Substitutions in an antibody Fv against exodeoxyribonuclease 7 small subunit

Our target is exodeoxyribonuclease 7 small subunit from Micrococcales: MTPTSPDTDPAADTTAAGVTPAEETDPLPADIAELSYEAARDQLVEVVRRLESGQGGLEDSIGLWERGEMLARRCQQWLDGARERLDDAVAARRSGD

Our starting Fv, numbered sequentially along each chain, is: VH: QVQLVQSGAEVKKPGSSVKVSCKASGGSVRYHTVHWVRQAPGQGLEWMGEILYFGNLPDYNQRFKGRVTITADESTSTAYMELSSLRSEDTAVYYCAREEYSKDVPKTFIWGQGTLVTVSS VL: DIVMTQTPLSLSVTPGQPASISCRSSQSLVDIFGNTRLHWYLQKPGQSPQLLIYEASKRFSGVPDRFSGSGSGTDFTLKISRVEAEDVGVYYCMQNLGGTLTFGQGTKLEIK

Computed backbone of the complex, before any changes:
């Protein structure tokens, strides 16, 4: 029984897993890393649908879950990148004036 | 771009079975779903079922009442559709189709070239 | 099962005139993200189906702007503002909500 691997305060003090976010995860596979936000989101919907259907055994479900986690990371990457581009555009407008 | 290449045309007798293959050229297939769709002469498109390569997880149109078996082999990037107890009304072009995602346009399908199966005595 | 109903099933059009094809689904085609899972395909004689419009109203790359799609929920329309000879074929609406594919019966477009 594990809580989802969140950074929880009760365990945060004791963990040496203070690895930077960029080093905590492997790079996304190429078939995911190149997806647009909408494509990654739509594939995530399909993974969830199959998980909810209960088709397949435990190992299939774990593999689908892992796939879903990677797709969610891709969606987050895209959102983070959009925020960064917005922040840069705002900064450039202020400095360029 | 990935292409789906299907096996060649077949002539079959009533009561026999046919197995049509659909091979993806290029790219990983692991998390893709392949659909099978048929079209009888002069008729519309009829969905037969689908399979996810990962886990070999098929789903079927109940109209075929267990006559269709869809399988996939990730190691050869090939999906298969087998239709048993063939009847003359099973004469059709059988297509495989797969959802393809691009950076710019989500949710397109790429289609195989079709496989004509003729059921005649 | 989602039932897709197209009208008309056959359409004969003078070149240069508009055409309109309707598709109705037995239930809403909007997914949990608000995207409409309704698509339009053209199957030219002897060819595999090719995508024209996705998500009800978005033109696929390379599709002429005389094709447009509209509608939401359960009622959808494909319009061709000026029909050309190359538009001959069978038009299908298709839904891909929920893991199955369901096609309308098809609308055969012919030139008068």
């Amino acid at each position: 029984m594990t809580p989802t691997s969140p950074d929880t305060d009760p365990a945060a003090d004791t963990t040496a897993a203070g690895v930077t976010p960029a080093e905590e995860t492997d790079p996304l596979p190429a078939d995911i890393a190149e997806l647009s936000y909408e494509a990654a989101r739509d594939q995530l919907v399909e993974v969830v649908r199959r998980l909810e259907s209960g088709q397949g055994g435990l190992e299939d479900s774990i593999g689908l879950w892992e796939r879903g986690e990677m797709l969610a990371r891709r969606c987050q990457q895209w959102l983070d990148g959009a925020r960064e581009r917005l922040d840069d555009a705002v900064a450039a407008r202020r400095s360029g004036d | 771009q990935v292409q789906l290449v299907q096996s060649g045309a077949e002539v079959k007798k009533p009561g026999s079975s046919v197995k049509v293959s659909c091979k993806a050229s290029g790219g990983s297939v692991r998390y893709h779903t392949v659909h099978w769709v048929r079209q009888a002469p002069g008729q519309g498109l009829e969905w037969m079922g689908e399979i996810l390569y990962f886990g070999n997880l098929p789903d079927y149109n109940q109209r075929f009442k267990g006559r269709v078996t869809i399988t996939a082999d990730e190691s050869t990037s090939t999906a298969y559709m087998e239709l048993s107890s063939l009847r003359s009304e099973d004469t059709a072009v059988y297509y495989c189709a797969r959802e393809e995602y691009s950076k710019d346009v989500p949710k397109t399908f790429i289609w195989g070239q079709g496989t004509l199966v003729t059921v005649s005595s | 099962d989602i039932v897709m109903t197209q009208t008309p099933l056959s359409l004969s059009v003078t070149p240069g005139q508009p055409a309109s094809i309707s598709c109705r689904s037995s239930q809403s085609l909007v997914d949990i993200f608000g995207n409409t899972r309704l698509h339009w395909y053209l199957q030219k004689p002897g060819q595999s189906p090719q995508l024209l419009i996705y998500e009800a109203s978005k033109r696929f790359s390379g599709v002429p702007d005389r094709f447009s799609g509209s509608g939401s929920g359960t009622d959808f329309t494909l319009k061709i503002s000026r029909v050309e000879a190359e538009d001959v074929g069978v038009y299908y609406c298709m839904q891909n909500l929920g893991g199955t594919l369901t096609f309308g019966q098809g609308t055969k477009l012919e030139i008068k």

Every structure and binding effect here is computed rather than measured.

We begin with heavy-chain Pro58→Tyr + Ser102→Tyr, and the predicted effect on binding is strongly unfavorable. In the starting design, our template, Pro58 makes a backbone hydrogen bond to target Gln55, while Ser102 grazes target Ser36 and Ala39. The variant cannot be placed reliably on the target. Either ring may be too bulky, but we cannot tell which is responsible.

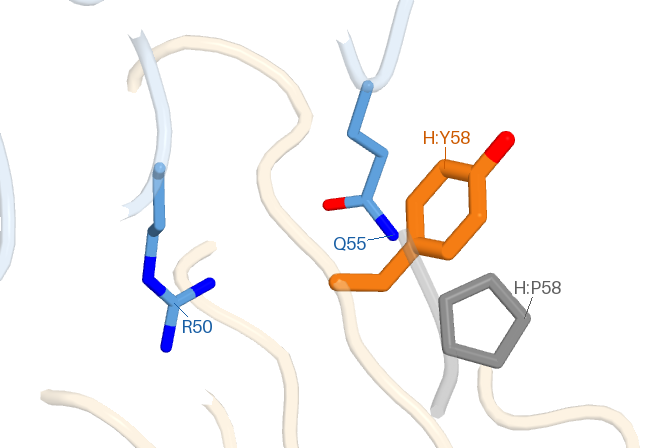
Heavy-chain Pro58→Tyr is shown near target Arg50 and Gln55, with the old side chain gray, the new one orange and target residues blue. Throughout, dashed lines are the polar contacts of just the one model drawn; only those that persist from model to model count as bonds in the text.

As for heavy-chain Ser102→Thr, it is predicted to bind much like the template. Threonine adds a methyl group yet brushes target Ala39 and Ser36 just as lightly, and heavy-chain Pro106 loses its contact with target Glu38. We keep serine.

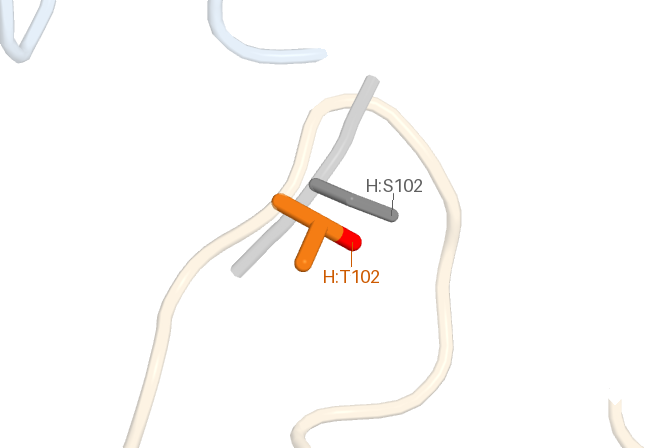
Heavy-chain Ser102→Thr is shown with no target residue close enough to draw.

The likely effect of light-chain Ile32→Tyr is that binding gets neither stronger nor weaker. Isoleucine rests against target Val45, whereas tyrosine hardly reaches it, suggesting that this particular hydrophobic contact contributes little. Isoleucine stays.

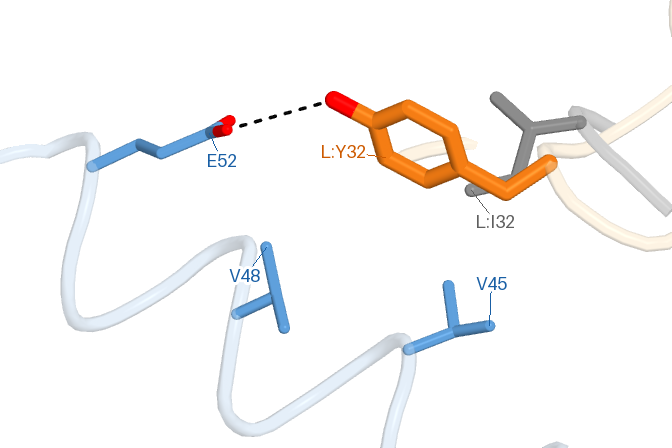
Light-chain Ile32→Tyr is shown with target Val45, Val48 and Glu52.

For light-chain Asn35→Val, the computed call on binding is favorable. This CDR-L1 asparagine skims target Arg41 and Asp42, and valine skims only Arg41. Meanwhile, light-chain Arg37 comes near the similarly charged Arg41, and heavy-chain Pro106 comes off target Glu38. These contacts do not explain the gain. The variant becomes our template.

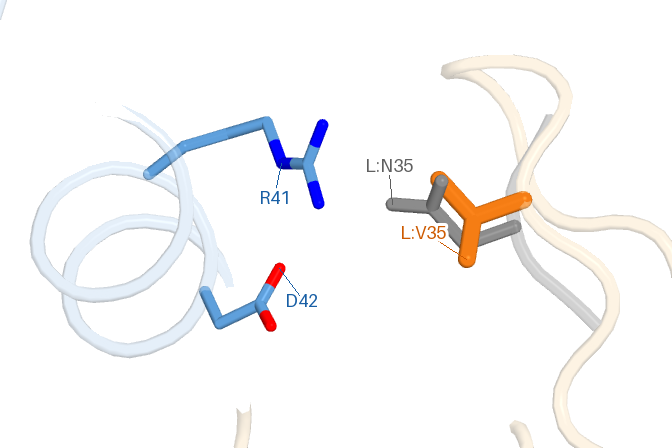
Light-chain Asn35→Val is shown with target Arg41 and Asp42.

With heavy-chain Thr33→Lys + light-chain Arg37→Tyr, the Fv is predicted to bind far more loosely. In the template, Thr33 hydrogen-bonds to target Arg50, and Arg37 forms a salt bridge with target Asp42. The variant gives no trustworthy complex. Plausibly, lysine brings a positive charge too near Arg50, or tyrosine leaves Asp42 without its charged partner. We take neither forward.

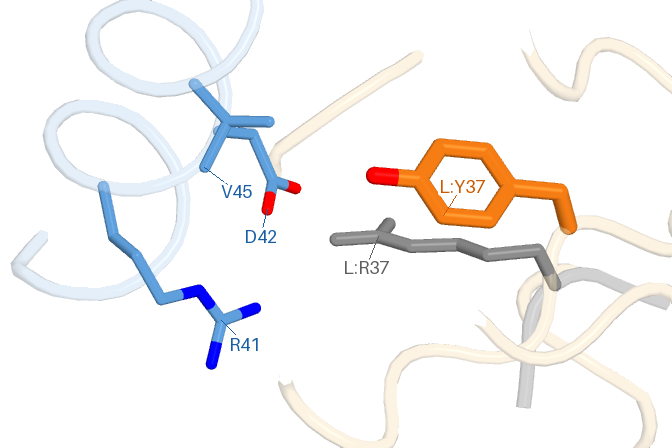
Light-chain Arg37→Tyr is shown with target Arg41, Asp42 and Val45.

The expected effect of heavy-chain Tyr31→Trp + light-chain Arg37→Lys is that binding gets stronger. In CDR-H1, tryptophan lies against target Arg67 as tyrosine does, offering a broader aromatic face to the positive side chain. Lysine keeps the salt bridge to target Asp42 without arginine's close approach to target Arg41. Either could account for the gain, which comes even though heavy-chain Thr33 loses its hydrogen bond to target Arg50 and light-chain Asp31 sits near the similarly charged Asp42. Both substitutions enter the template.

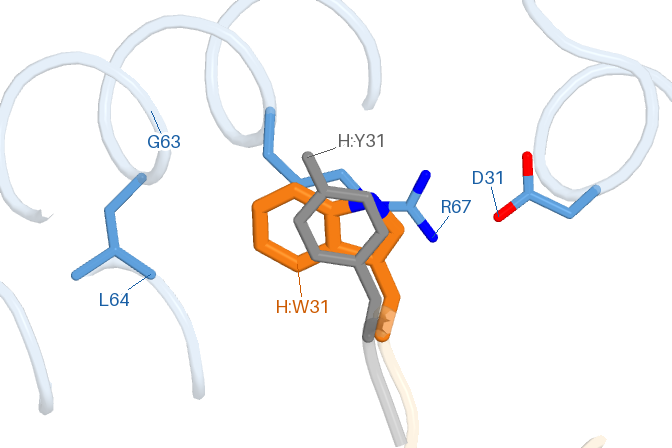
Heavy-chain Tyr31→Trp is shown with target Asp31, Gly63, Leu64 and Arg67.

Next is heavy-chain Phe54→Ser + Pro58→Ala, and the binding prediction is unfavorable. Phe54, in CDR-H2, covers target Asp60, Gly63 and Leu64, a helical patch where glycine leaves room for a ring. Serine makes no lasting contact. Alanine preserves the backbone bond to target Gln55, so the missing ring is the likelier cause. Added hydrogen bonds from heavy-chain Thr33 to target Arg50 and heavy-chain Asp59 to Gln55 apparently cannot compensate, and the template stands.

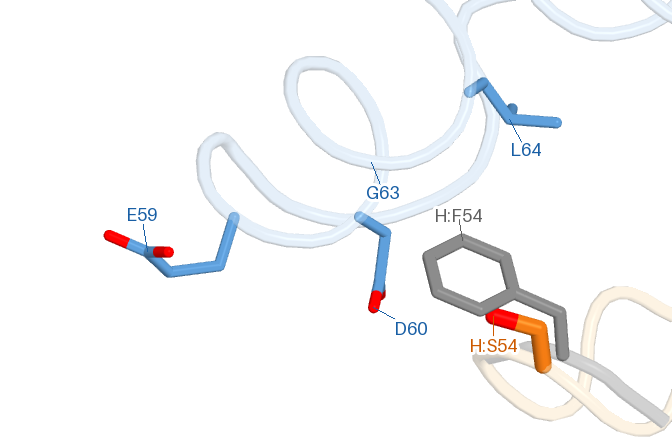
Heavy-chain Phe54→Ser is shown with target Glu59, Asp60, Gly63 and Leu64.

Turning to heavy-chain Phe54→Tyr + light-chain Gly98→Glu, modelled binding is about the same as the template's. Tyrosine retains the ring's packing, and its hydroxyl hydrogen-bonds to the backbone of target Glu59 and Asp60, perhaps merely replacing bonds to water. In CDR-L3, glutamate only grazes target Arg49, as glycine does, and forms no salt bridge. Heavy-chain Thr33 regains its bond to target Arg50, but the template is unchanged.

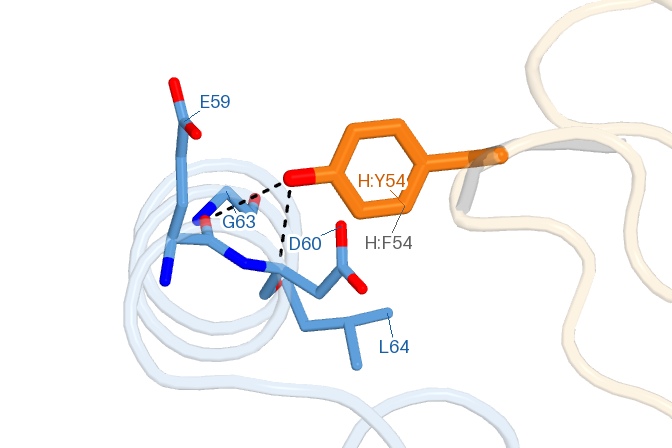
Heavy-chain Phe54→Tyr is shown with target Glu59, Asp60, Gly63 and Leu64.

Heavy-chain Tyr53→Phe + light-chain Gly98→Leu is expected to leave binding neither stronger nor weaker. Neither ring at position 53 engages the target consistently, and leucine remains at the fringe of target Arg49. Both positions appear peripheral, and we leave them as they are.

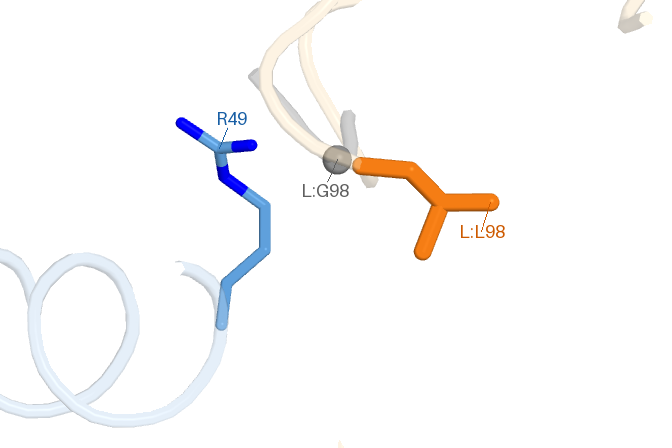
Light-chain Gly98→Leu is shown with target Arg49.

For heavy-chain Trp31→Glu, the computed verdict on binding is strongly unfavorable. Tryptophan lies against target Arg67, and with glutamate no dependable binding arrangement emerges. You might expect an acid to suit an arginine, but this single substitution suggests that the broad ring matters more than an opposite charge. We keep tryptophan.

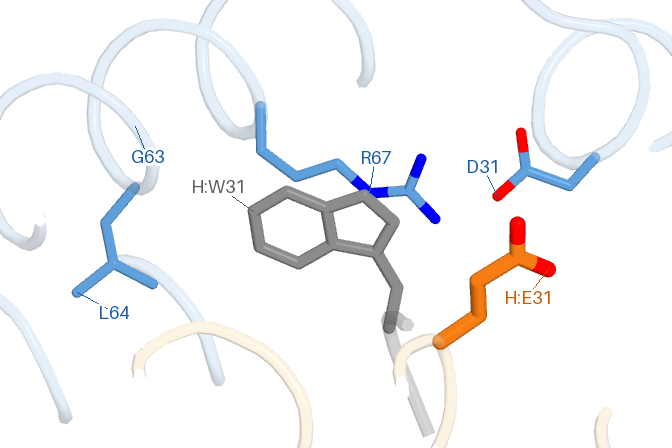
Heavy-chain Trp31→Glu is laid onto the template's pose, with target Asp31, Gly63, Leu64 and Arg67.

With heavy-chain Pro58→Asn + Pro106→Asn, the Fv is predicted to bind more tightly. Asn58 keeps the backbone bond to target Gln55. In CDR-H3, Asn106 rests against target Glu38 as proline does, and adds a hydrogen bond to target Asp42 that proline cannot donate. Heavy-chain Leu57 also settles against target Arg50 and Leu64, and heavy-chain Thr33 recovers its bond to Arg50. The gain could come from either loop, and both substitutions join the template.

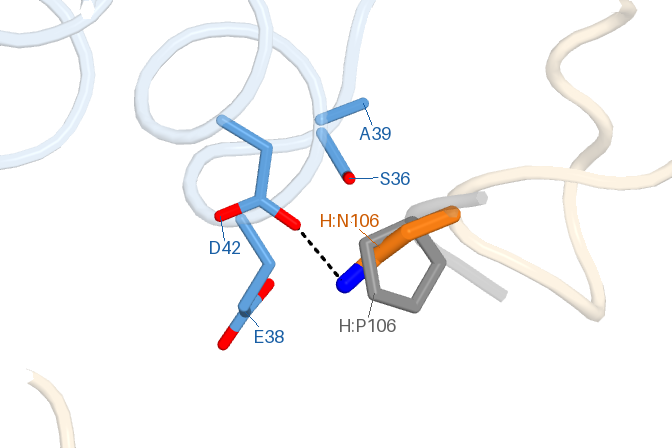
Heavy-chain Pro106→Asn is shown with target Ser36, Glu38, Ala39 and Asp42.

The predicted effect of heavy-chain Gly55→Asn + Tyr101→Met is that binding gets weaker. Asn55 adds packing and a hydrogen bond at target Asp60, which glycine scarcely reaches. However, Tyr101 spans target Ala39 and Gln43, while the slimmer methionine holds only Gln43. Heavy-chain Leu57 also leaves target Arg50, and light-chain Glu55 gains a salt bridge to target Arg41 while approaching the negative target Asp42. Lost packing may outweigh the new polar contacts, though we cannot separate the two substitutions. Neither is kept.

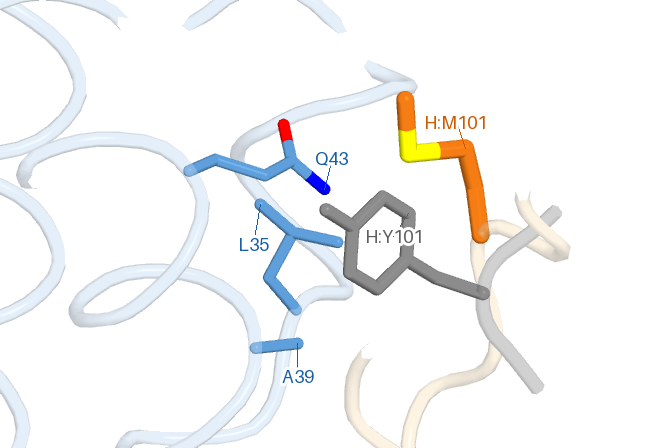
Heavy-chain Tyr101→Met is shown with target Leu35, Ala39 and Gln43.

Now take heavy-chain Trp31→Asn + light-chain Asp31→Arg, where the predicted effect on binding is strongly unfavorable. The first removes the ring from target Arg67, and the second reverses a negative charge near target Asp42. The resulting complex is too uncertain to interpret. Losing tryptophan would fit what we saw with glutamate, although the arginine may contribute too. The template stays.

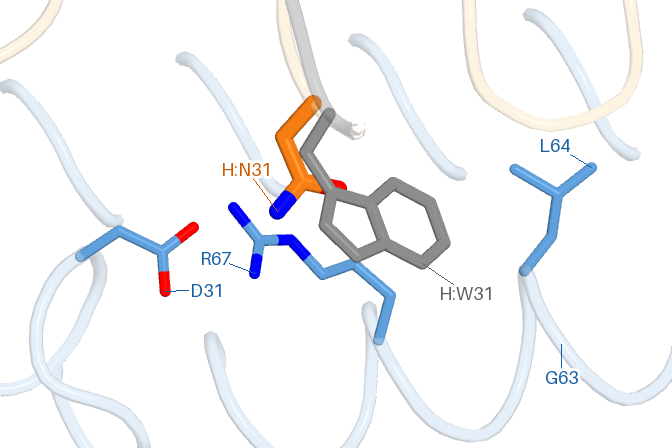
Heavy-chain Trp31→Asn is laid onto the template's pose, with target Asp31, Gly63, Leu64 and Arg67.

As for heavy-chain Phe54→Tyr + Asn106→Val, it is predicted to bind about as well as the template. Tyrosine again keeps the packing and bonds to the backbone of target Glu59 and Asp60. Valine lies against target Glu38 and Asp42 but gives up asparagine's hydrogen bond. Asp42 instead gains a hydrogen bond and packing from heavy-chain Tyr101 and a salt bridge from heavy-chain Lys107, which may make up the difference. We adopt neither substitution.

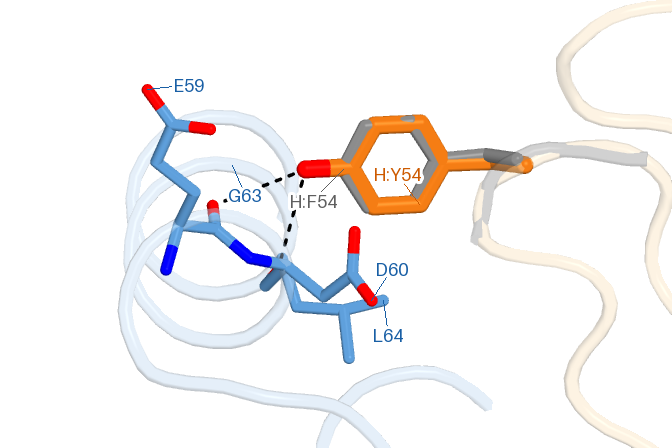
Heavy-chain Phe54→Tyr is shown beside target Glu59, Asp60, Gly63 and Leu64.

Light-chain Asp31→Glu is expected to make binding neither stronger nor weaker. Aspartate sits close to the similarly charged target Asp42, while glutamate has no persistent target contact. Asp42 again picks up heavy-chain Tyr101 and Lys107 but loses its bond to heavy-chain Asn106. This looks like an even exchange, and we retain aspartate.

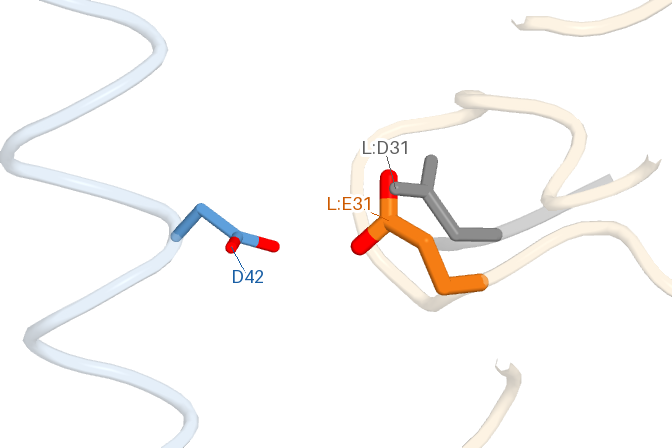
Light-chain Asp31→Glu is shown with target Asp42.

Our best design overall therefore carries heavy-chain Tyr31→Trp + Pro58→Asn + Pro106→Asn and light-chain Asn35→Val + Arg37→Lys. It is predicted to bind far better than the start, with a confidently modelled interface.

Its sequence is: VH: QVQLVQSGAEVKKPGSSVKVSCKASGGSVRWHTVHWVRQAPGQGLEWMGEILYFGNLNDYNQRFKGRVTITADESTSTAYMELSSLRSEDTAVYYCAREEYSKDVNKTFIWGQGTLVTVSS VL: DIVMTQTPLSLSVTPGQPASISCRSSQSLVDIFGVTKLHWYLQKPGQSPQLLIYEASKRFSGVPDRFSGSGSGTDFTLKISRVEAEDVGVYYCMQNLGGTLTFGQGTKLEIK

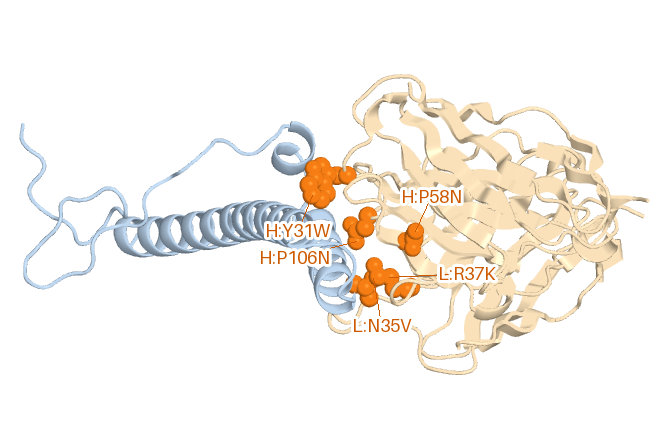
The whole final complex is shown with the target pale blue, the binder pale orange and side chains that differ from the start as orange spheres.

So what does this target want? The predictions favor aromatic side chains against its helices: tryptophan at heavy-chain 31 for target Arg67, phenylalanine or tyrosine at heavy-chain 54 over target Gly63 and Leu64, and probably tyrosine at heavy-chain 101 across target Ala39 and Gln43.

Around those rings, the favored design complements the target's charges. Target Arg49 and Arg50 pair with heavy-chain Glu50, with heavy-chain Thr33, Leu52 and Leu57 also meeting Arg50. Target Asp42 takes light-chain Lys37 and a hydrogen-bond donor such as heavy-chain Asn106. Heavy-chain Asn58 holds target Gln55 through a backbone bond, light-chain Phe33 covers target Arg41 and Val45, and valine is preferred at light-chain 35 for reasons that remain unclear.

The predictions argue against trading the key rings for smaller or polar side chains. Less certainly, since these come only in pairs, they disfavor bulky rings at heavy-chain 58 and 102, a positive charge at heavy-chain 33 and losing the one at light-chain 37.